Side-chain variation in a minibinder against the transcriptional activator Hap3

The target is the transcriptional activator Hap3.

Target sequence: MSADGLDYTNLLPIANVARIMKSALPENAKISKEAKDCVQDCVSEFISFVTGEASEQCTQEKRKTITGEDVLLALNTLGFENYAEVLKISLTKYREQQARSASMKETKQSRSEEPQ

Starting binder sequence: SLGAVMLALINFILSVYEQRMAHVRRKGLPEEEQDRQERAIHARGRGLLEKLAAENPDQRADAEAAIREIDAAL

The two are predicted to dock like this:
Amino acid sequence: MSADGLDYTNLLPIANVARIMKSALPENAKISKEAKDCVQDCVSEFISFVTGEASEQCTQEKRKTITGEDVLLALNTLGFENYAEVLKISLTKYREQQARSASMKETKQSRSEEPQ
Amino acid sequence: SLGAVMLALINFILSVYEQRMAHVRRKGLPEEEQDRQERAIHARGRGLLEKLAAENPDQRADAEAAIREIDAAL
């Protein structure tokens, strides 16, 4: 632990941060190590804040597993409603893909029982 | 540009700080515990901005202005 009293545990992997930053910039843009470190610190702090709220909700409801819906609620509660809207779209698409995969498994099983 | 991304990061830090302060103030904590948490949130936000200012000279003025803003709000 550093002497300045800041908590540096559980930082996001820097390679993931750099990849996301690169995708938001022109192809030829160069990103300094210092910029990557600063973004890493800030994003890690935000995620800890949001997941802390989501975890508190799970504890109050006597549940063990944080769901995507818990994260959406936490974002809205903490005043990040625009982020919650974007994430909701992603969650809906994921749920639809999951439902289609289950339906295709049932159809595939019925077809394999036929001679053809 | 990178400069625009780093400026957005400063504004993001301010937004997170403001929401954390508002959240703590709404929790109905005992006064002593609320003061403790507010000071911790302020110290964390200040530390992020100080590191940004020290490591990114092009954004130093903006980061120092943000530091003055959160110091005044405490």

All structures and binding effects described here are computed estimates, which only experiment could confirm.

(1) The first design carries p.Ser15Leu in helix 1 of the binder, where serine only grazes target Phe80. Predicted affinity increases, and this becomes the working design, the basis for subsequent mutations and comparisons. Leu15 rests against Phe80, probably because a larger, nonpolar side chain covers the aromatic ring better than a small hydroxyl-bearing one.

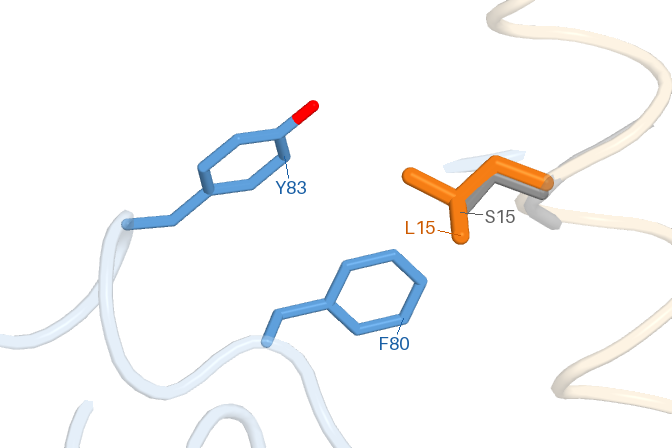
The p.Ser15Leu mutation, with the old side chain in gray, the new one in orange, and target Phe80 and Tyr83 in blue. Each close-up shows one of several predicted models, with close polar atoms joined by dashes; the text goes by what most predictions agree on, which may be fewer bonds.

(2) The mutation p.Arg20Phe replaces a helix 1 arginine that forms a salt bridge with target Glu45 and lies against target Phe49. Predicted affinity decreases sharply, and the mutation is dropped. No reliable bound arrangement emerges, so the cause can only be inferred: phenylalanine might suit an aromatic neighbour, but it cannot pair with a carboxylate.

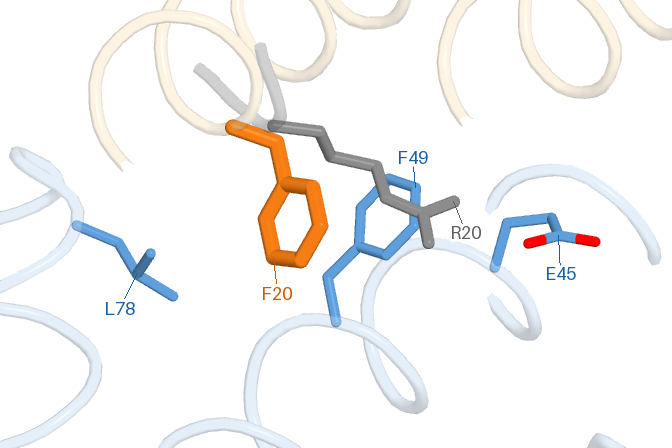
The p.Arg20Phe mutation beside target Glu45, Phe49 and Leu78.

(3) In p.Ile13Val/p.Leu52Ile, the mutated residues touch target Cys42 from helix 1 and target Cys38 from helix 2, respectively. Predicted affinity increases, and both mutations enter the working design. Each new residue keeps the same partner, while binder Lys51 gains contact with Cys38. These β-branched side chains may fit the target helix more closely, although their separate contributions are unknown.

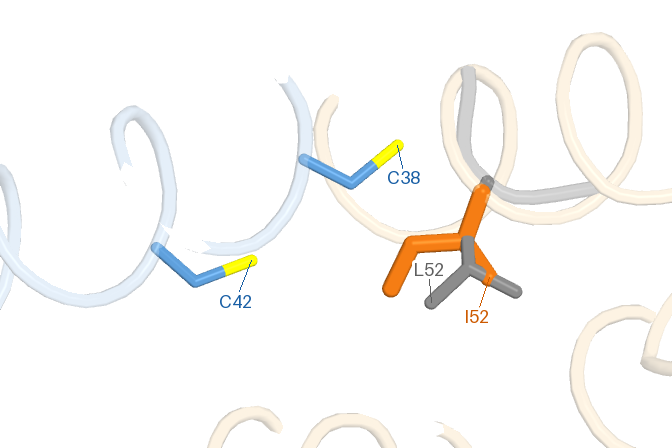
The p.Leu52Ile mutation with target Cys38 and Cys42.

(4) The design p.Ser1Met/p.Arg20Met/p.Lys51Leu alters the terminal serine, which brushes target Leu25, and two basic residues: Arg20, paired with target Glu45, and Lys51, which touches target Cys38 and pairs with Asp41. A large decrease in predicted affinity follows, leaving the working design as it is. The binder cannot be placed with confidence. Removing two positive charges opposite an acidic helix is a plausible cause.

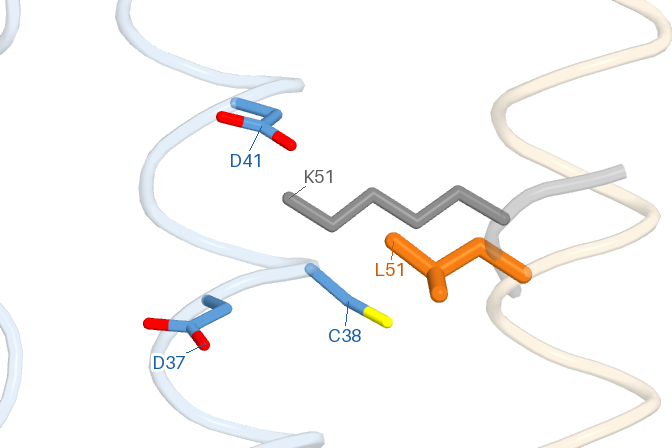
The p.Lys51Leu mutation opposite target Asp37, Cys38 and Asp41.

(5) With p.Arg44Glu, the charge is reversed on a helix 2 residue that contacts target Glu45 and forms a salt bridge with it. Predicted affinity is essentially unchanged, and the working design keeps arginine. Glu44 now sits near the like charge of Glu45. This tolerance suggests that the bridge contributes little, perhaps because binder Arg20 already serves the same carboxylate.

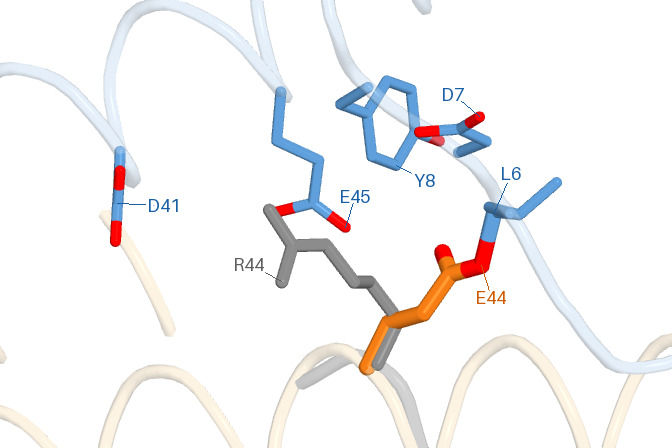
The p.Arg44Glu mutation with target Leu6, Asp7, Tyr8, Asp41 and Glu45.

(6) The pair p.Lys51Arg/p.Asn56His changes the lysine beside target Cys38 and Asp41 and a loop asparagine that skims target Glu34, Ala35 and Cys38. Predicted affinity decreases, so neither is retained. Arg51 bridges to both target Asp37 and Asp41, His56 meets Glu34 and Ala35, and binder Phe12 reaches target Val43. Binder Ile52, however, loses Cys38, and disturbed packing may outweigh the added contacts.

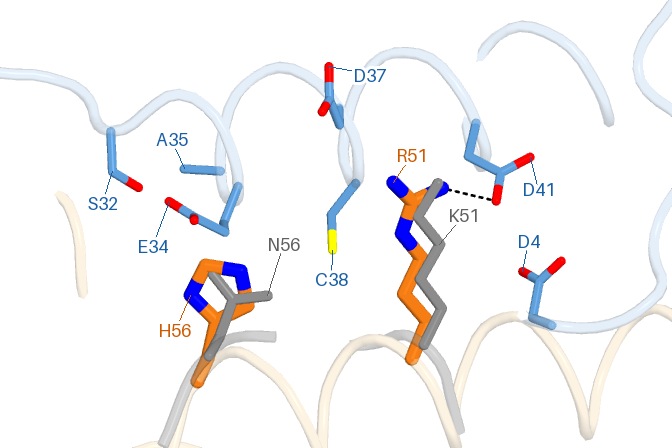
The p.Lys51Arg/p.Asn56His mutations among target residues including Glu34, Ala35, Asp37, Cys38 and Asp41.

(7) Three positions change in p.Val5Pro/p.Gln19Lys/p.Ala54Arg. In helix 1, Val5 touches target Leu25 and Gln19 touches target Phe80, whereas Ala54 in helix 2 has no stable partner. The combination increases predicted affinity and is carried forward whole. Pro5 and Arg54 make no lasting target contact, but Lys19 lies along target Phe49, Gly79 and Phe80 and donates a hydrogen bond to the Gly79 backbone. Its long aliphatic stem and terminal amine offer a likely explanation, though its effect is not isolated.

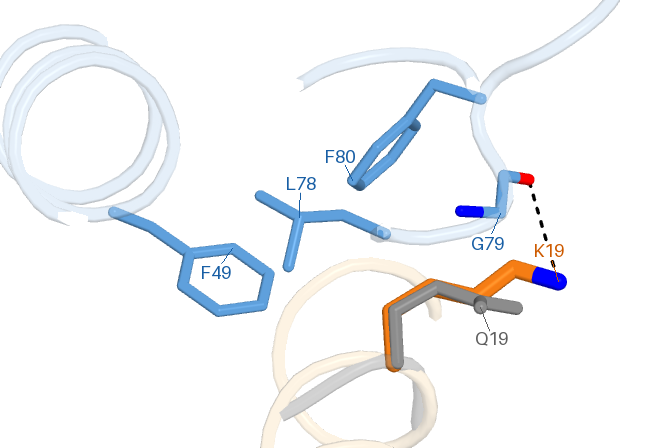
The p.Gln19Lys mutation with target Phe49, Leu78, Gly79 and Phe80.

(8) The design p.Phe12Ile/p.Arg20Met replaces the helix 1 ring that sits against target Phe46 and Tyr83, along with the arginine that engages target Glu45 and Phe49. Predicted affinity decreases steeply, and the design is set aside. Modelling gives no dependable complex. The loss of aromatic packing, of the salt bridge, or of both could be responsible.

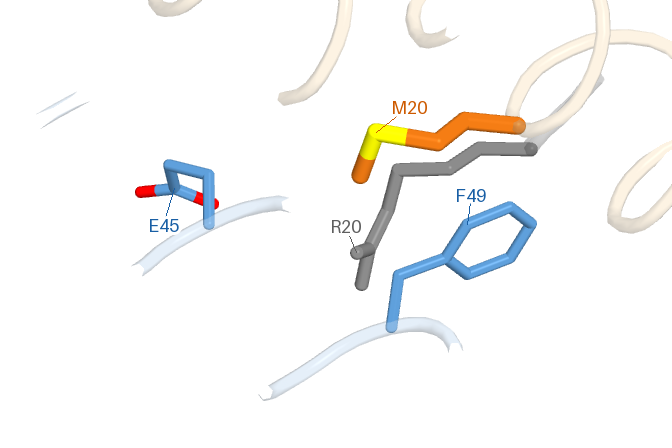
The p.Arg20Met mutation next to target Glu45 and Phe49.

(9) In p.Phe12Met/p.Arg20Phe/p.Arg44Ala, the ring contacting target Phe46 and Tyr83 is exchanged together with both arginines that pair with target Glu45. The result is a large decrease in predicted affinity, and none of the mutations is kept. The binding geometry is uncertain, but Glu45 is presumably left without a basic partner. Since p.Arg20Phe is very damaging alone, little can be concluded about the other two mutations.

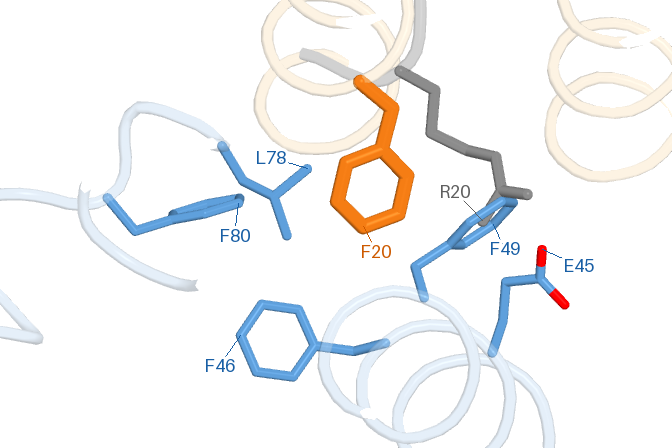
The p.Arg20Phe mutation amid target Glu45, Phe46, Phe49, Leu78 and Phe80.

(10) The mutations p.Glu55Gln/p.Asn56Lys affect the end of helix 2 and the adjoining loop. Glu55 touches target Glu34 and lies near the like-charged Asp37, while Asn56 lightly contacts target Glu34, Ala35 and Cys38. Predicted affinity decreases, and the working design stands. Gln55 contacts Glu34 and Cys38, Lys56 finds no steady partner, and binder Met6 loses Ala35. Any relief of charge repulsion seems to be outweighed, although the contacts do not establish how.

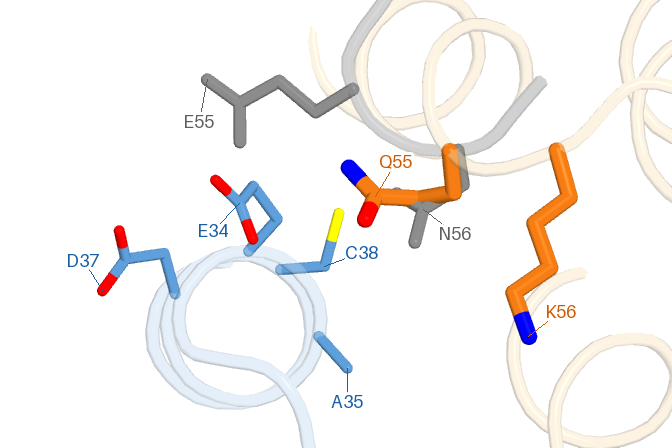
The p.Glu55Gln/p.Asn56Lys mutations near target Glu34, Ala35, Asp37 and Cys38.

(11) The single mutation p.Leu9Ala shortens a helix 1 side chain nestled against target Cys38, Val39 and Cys42. Predicted affinity decreases, so leucine stays. Ala9 only just reaches the two cysteines, and binder His23, Leu48 and Lys51 lose contact with target Phe49, Cys42 and Asp37, respectively. Leucine probably both fills this nonpolar patch and helps seat the two binder helices.

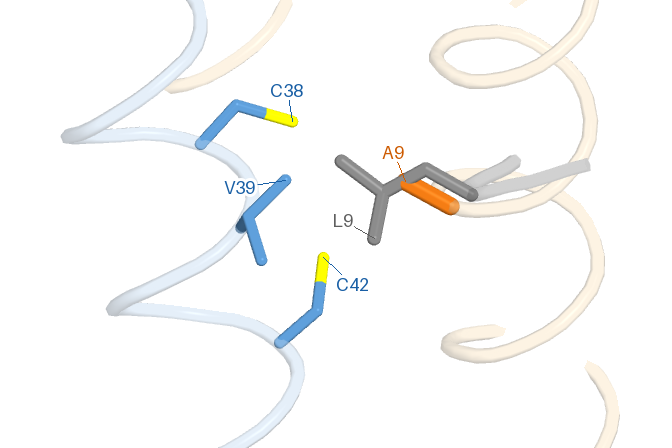
The p.Leu9Ala mutation facing target Cys38, Val39 and Cys42.

(12) Two turns along the same helix, p.Val16Ala trims a valine that contacts target Phe46. This decreases predicted affinity greatly and is not adopted. Ala16 no longer reaches Phe46 and makes only marginal contact with target Phe80. So large a cost for two methyl groups suggests that a cavity opens in the hydrophobic centre of the interface.

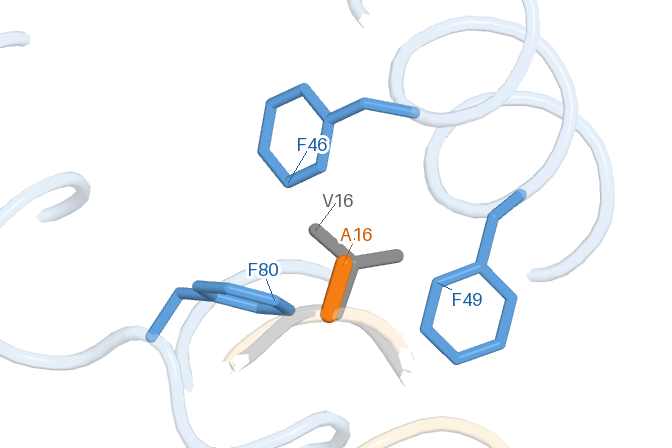
The p.Val16Ala mutation with target Phe46, Phe49 and Phe80.

(13) The design p.Asn56Phe places an aromatic ring at the loop position where asparagine grazes target Glu34, Ala35 and Cys38. Predicted affinity remains about level, and the working design retains asparagine. Phe56 settles against all three residues, but binder Met6 loses Ala35 and binder Lys51 loses its packing against target Asp37 and Asp41. The gains and losses appear to cancel.

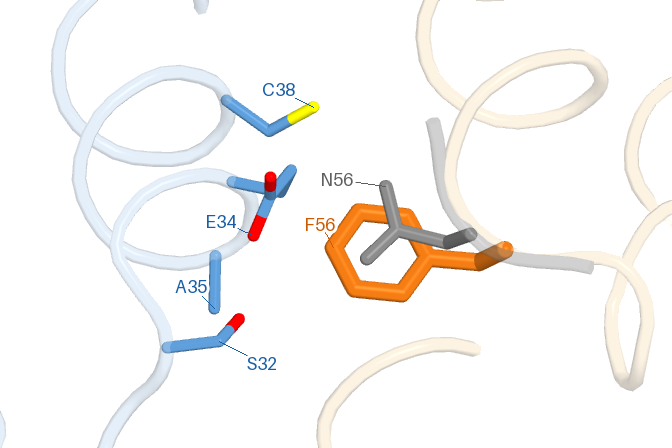
The p.Asn56Phe mutation beside target Ser32, Glu34, Ala35 and Cys38.

(14) In p.His23Phe, the replaced helix 1 histidine lies against target Phe49 and Leu78 and hydrogen-bonds to Glu53. There is no appreciable change in predicted affinity, and the mutation is not carried forward. Phe23 preserves both nonpolar contacts without the hydrogen bond, suggesting that a ring of either polarity serves here.

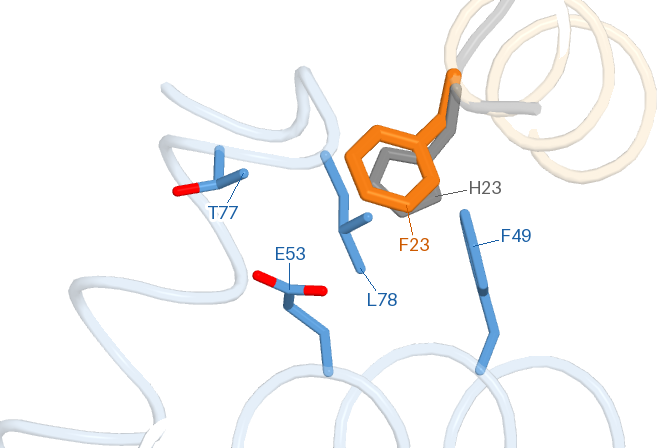
The p.His23Phe mutation with target Phe49, Glu53, Thr77 and Leu78.

(15) Near the end of helix 1, p.Lys27Leu replaces a lysine that forms a salt bridge with target Glu56. Predicted affinity holds roughly steady, and lysine remains in the working design. Leu27 has no persistent target contact, and the hydrogen bond from binder His23 to target Glu53 also disappears. Both polar interactions seem dispensable, perhaps because water competes for them at the interface edge.

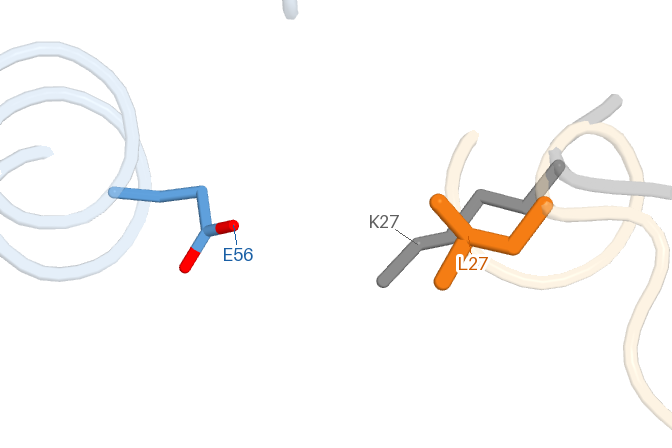
The p.Lys27Leu mutation and target Glu56.

(16) The pair p.Leu9Trp/p.Ala40Lys enlarges both the leucine on target Cys38, Val39 and Cys42 and a helix 2 alanine that scarcely reaches target Asp4. Predicted affinity decreases markedly, and both are discarded. Trp9 contacts target Val39, Cys42 and Val43, while Lys40 has no stable partner. Binder Met6 gains Cys38, and binder Lys51 loses target Asp37. The indole may be too bulky for this site, although an effect of Lys40 cannot be excluded.

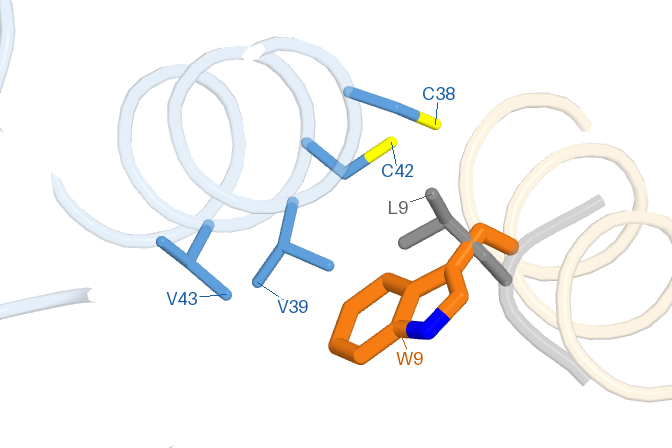
The p.Leu9Trp mutation against target Cys38, Val39, Cys42 and Val43.

(17) With p.Arg20Tyr, a phenolic ring replaces the arginine that spans target Glu45 and Phe49. The decrease in predicted affinity is large, and arginine is kept. Tyr20 still touches Phe49 but forms no salt bridge. Binder Val16 gains contact with Phe49 as binder His23 loses it, and binder Lys19 loses its hydrogen bond to target Gly79. As with phenylalanine, aromatic packing apparently cannot substitute for the charge pair.

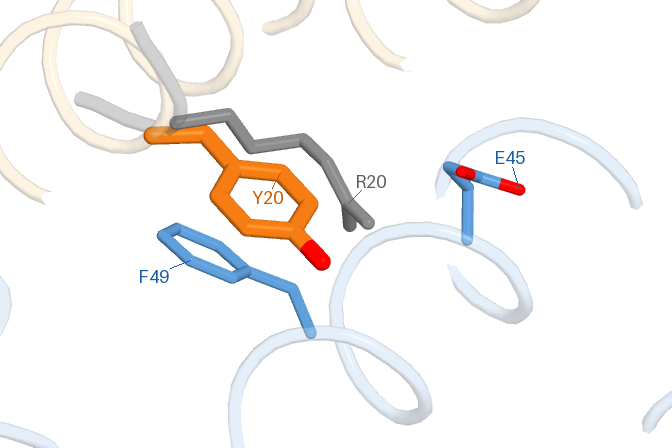
The p.Arg20Tyr mutation beside target Glu45 and Phe49.

(18) Two lysines change in p.Lys19Ala/p.Lys51Arg: Lys19 contacts target Phe49, Gly79 and Phe80, and Lys51 contacts target Asp37 and Cys38 while pairing with Asp41. Predicted affinity decreases, and the working design keeps both lysines. Ala19 retains the two phenylalanine contacts but loses Gly79 and its backbone hydrogen bond, while Arg51 bridges to both aspartates. The lost bond may matter, but Arg51 also accompanies the decrease in design 6, so either mutation could contribute.

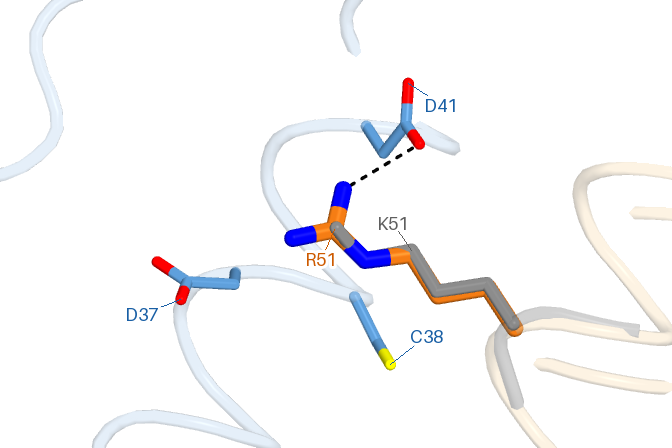
The p.Lys51Arg mutation with target Asp37, Cys38 and Asp41.

(19) The design p.Phe12His/p.Arg20Pro/p.Leu48Arg alters the ring on target Phe46 and Tyr83, the arginine on target Glu45 and Phe49, and a helix 2 leucine on target Asp41, Cys42 and Glu45. Predicted affinity decreases severely, and the design is not retained. No trustworthy binding mode is obtained. Proline removes the charge and may distort helix 1, while the other mutations put polar groups at packing positions, so several causes are possible.

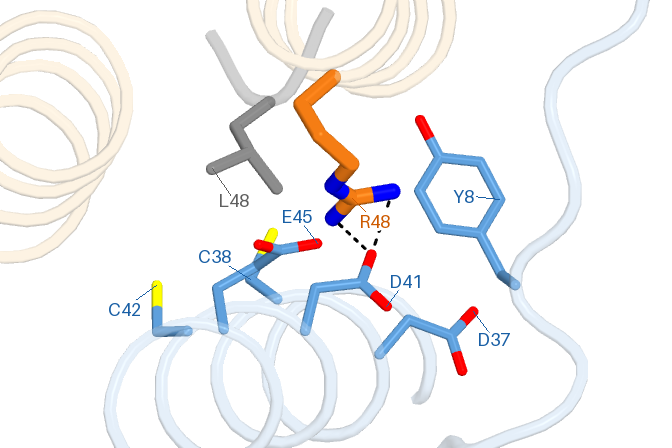
The p.Leu48Arg mutation among target Tyr8, Asp37, Cys38, Asp41, Cys42 and Glu45.

The best of the series is design 7, which differs from the start by p.Val5Pro/p.Ile13Val/p.Ser15Leu/p.Gln19Lys/p.Leu52Ile/p.Ala54Arg. Its predicted affinity is far higher than that of the starting binder, and its interface is modelled with confidence.

Final binder sequence: SLGAPMLALINFVLLVYEKRMAHVRRKGLPEEEQDRQERAIHARGRGLLEKIARENPDQRADAEAAIREIDAAL

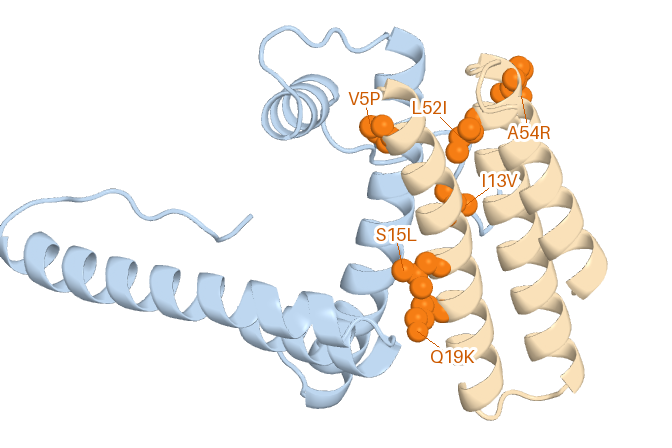
The final complex, with the target in pale blue, the binder in pale orange, and side chains that differ from the start as orange spheres.

Against Hap3, the predictions favor a closely fitted nonpolar face on binder helix 1, together with arginine at position 20 to pair with target Glu45. Every design lacking Arg20 fares much worse, including two single aromatic replacements. Single mutations also support Val16 against target Phe46, Leu15 against target Phe80, and Leu9 against target Cys38, Val39 and Cys42. Medium-sized aliphatic side chains suit these three sites, where the smaller residues tested lower predicted affinity.

With less certainty, because they change only in combinations, the predictions favor binder Phe12 against target Phe46 and Tyr83, Lys19 at the target Gly79 backbone, Val13 and Ile52 on the target cysteines, Leu48 along the same target helix, and Lys51 opposite target Asp41. Binder positions 23, 27, 44 and 56 each tolerate the one substitution tested alone, so a visible contact is not necessarily an important one. The changes to avoid are replacing Arg20, shrinking Val16 or Leu9, and probably crowding position 9 with tryptophan or adding contacts that displace existing packing.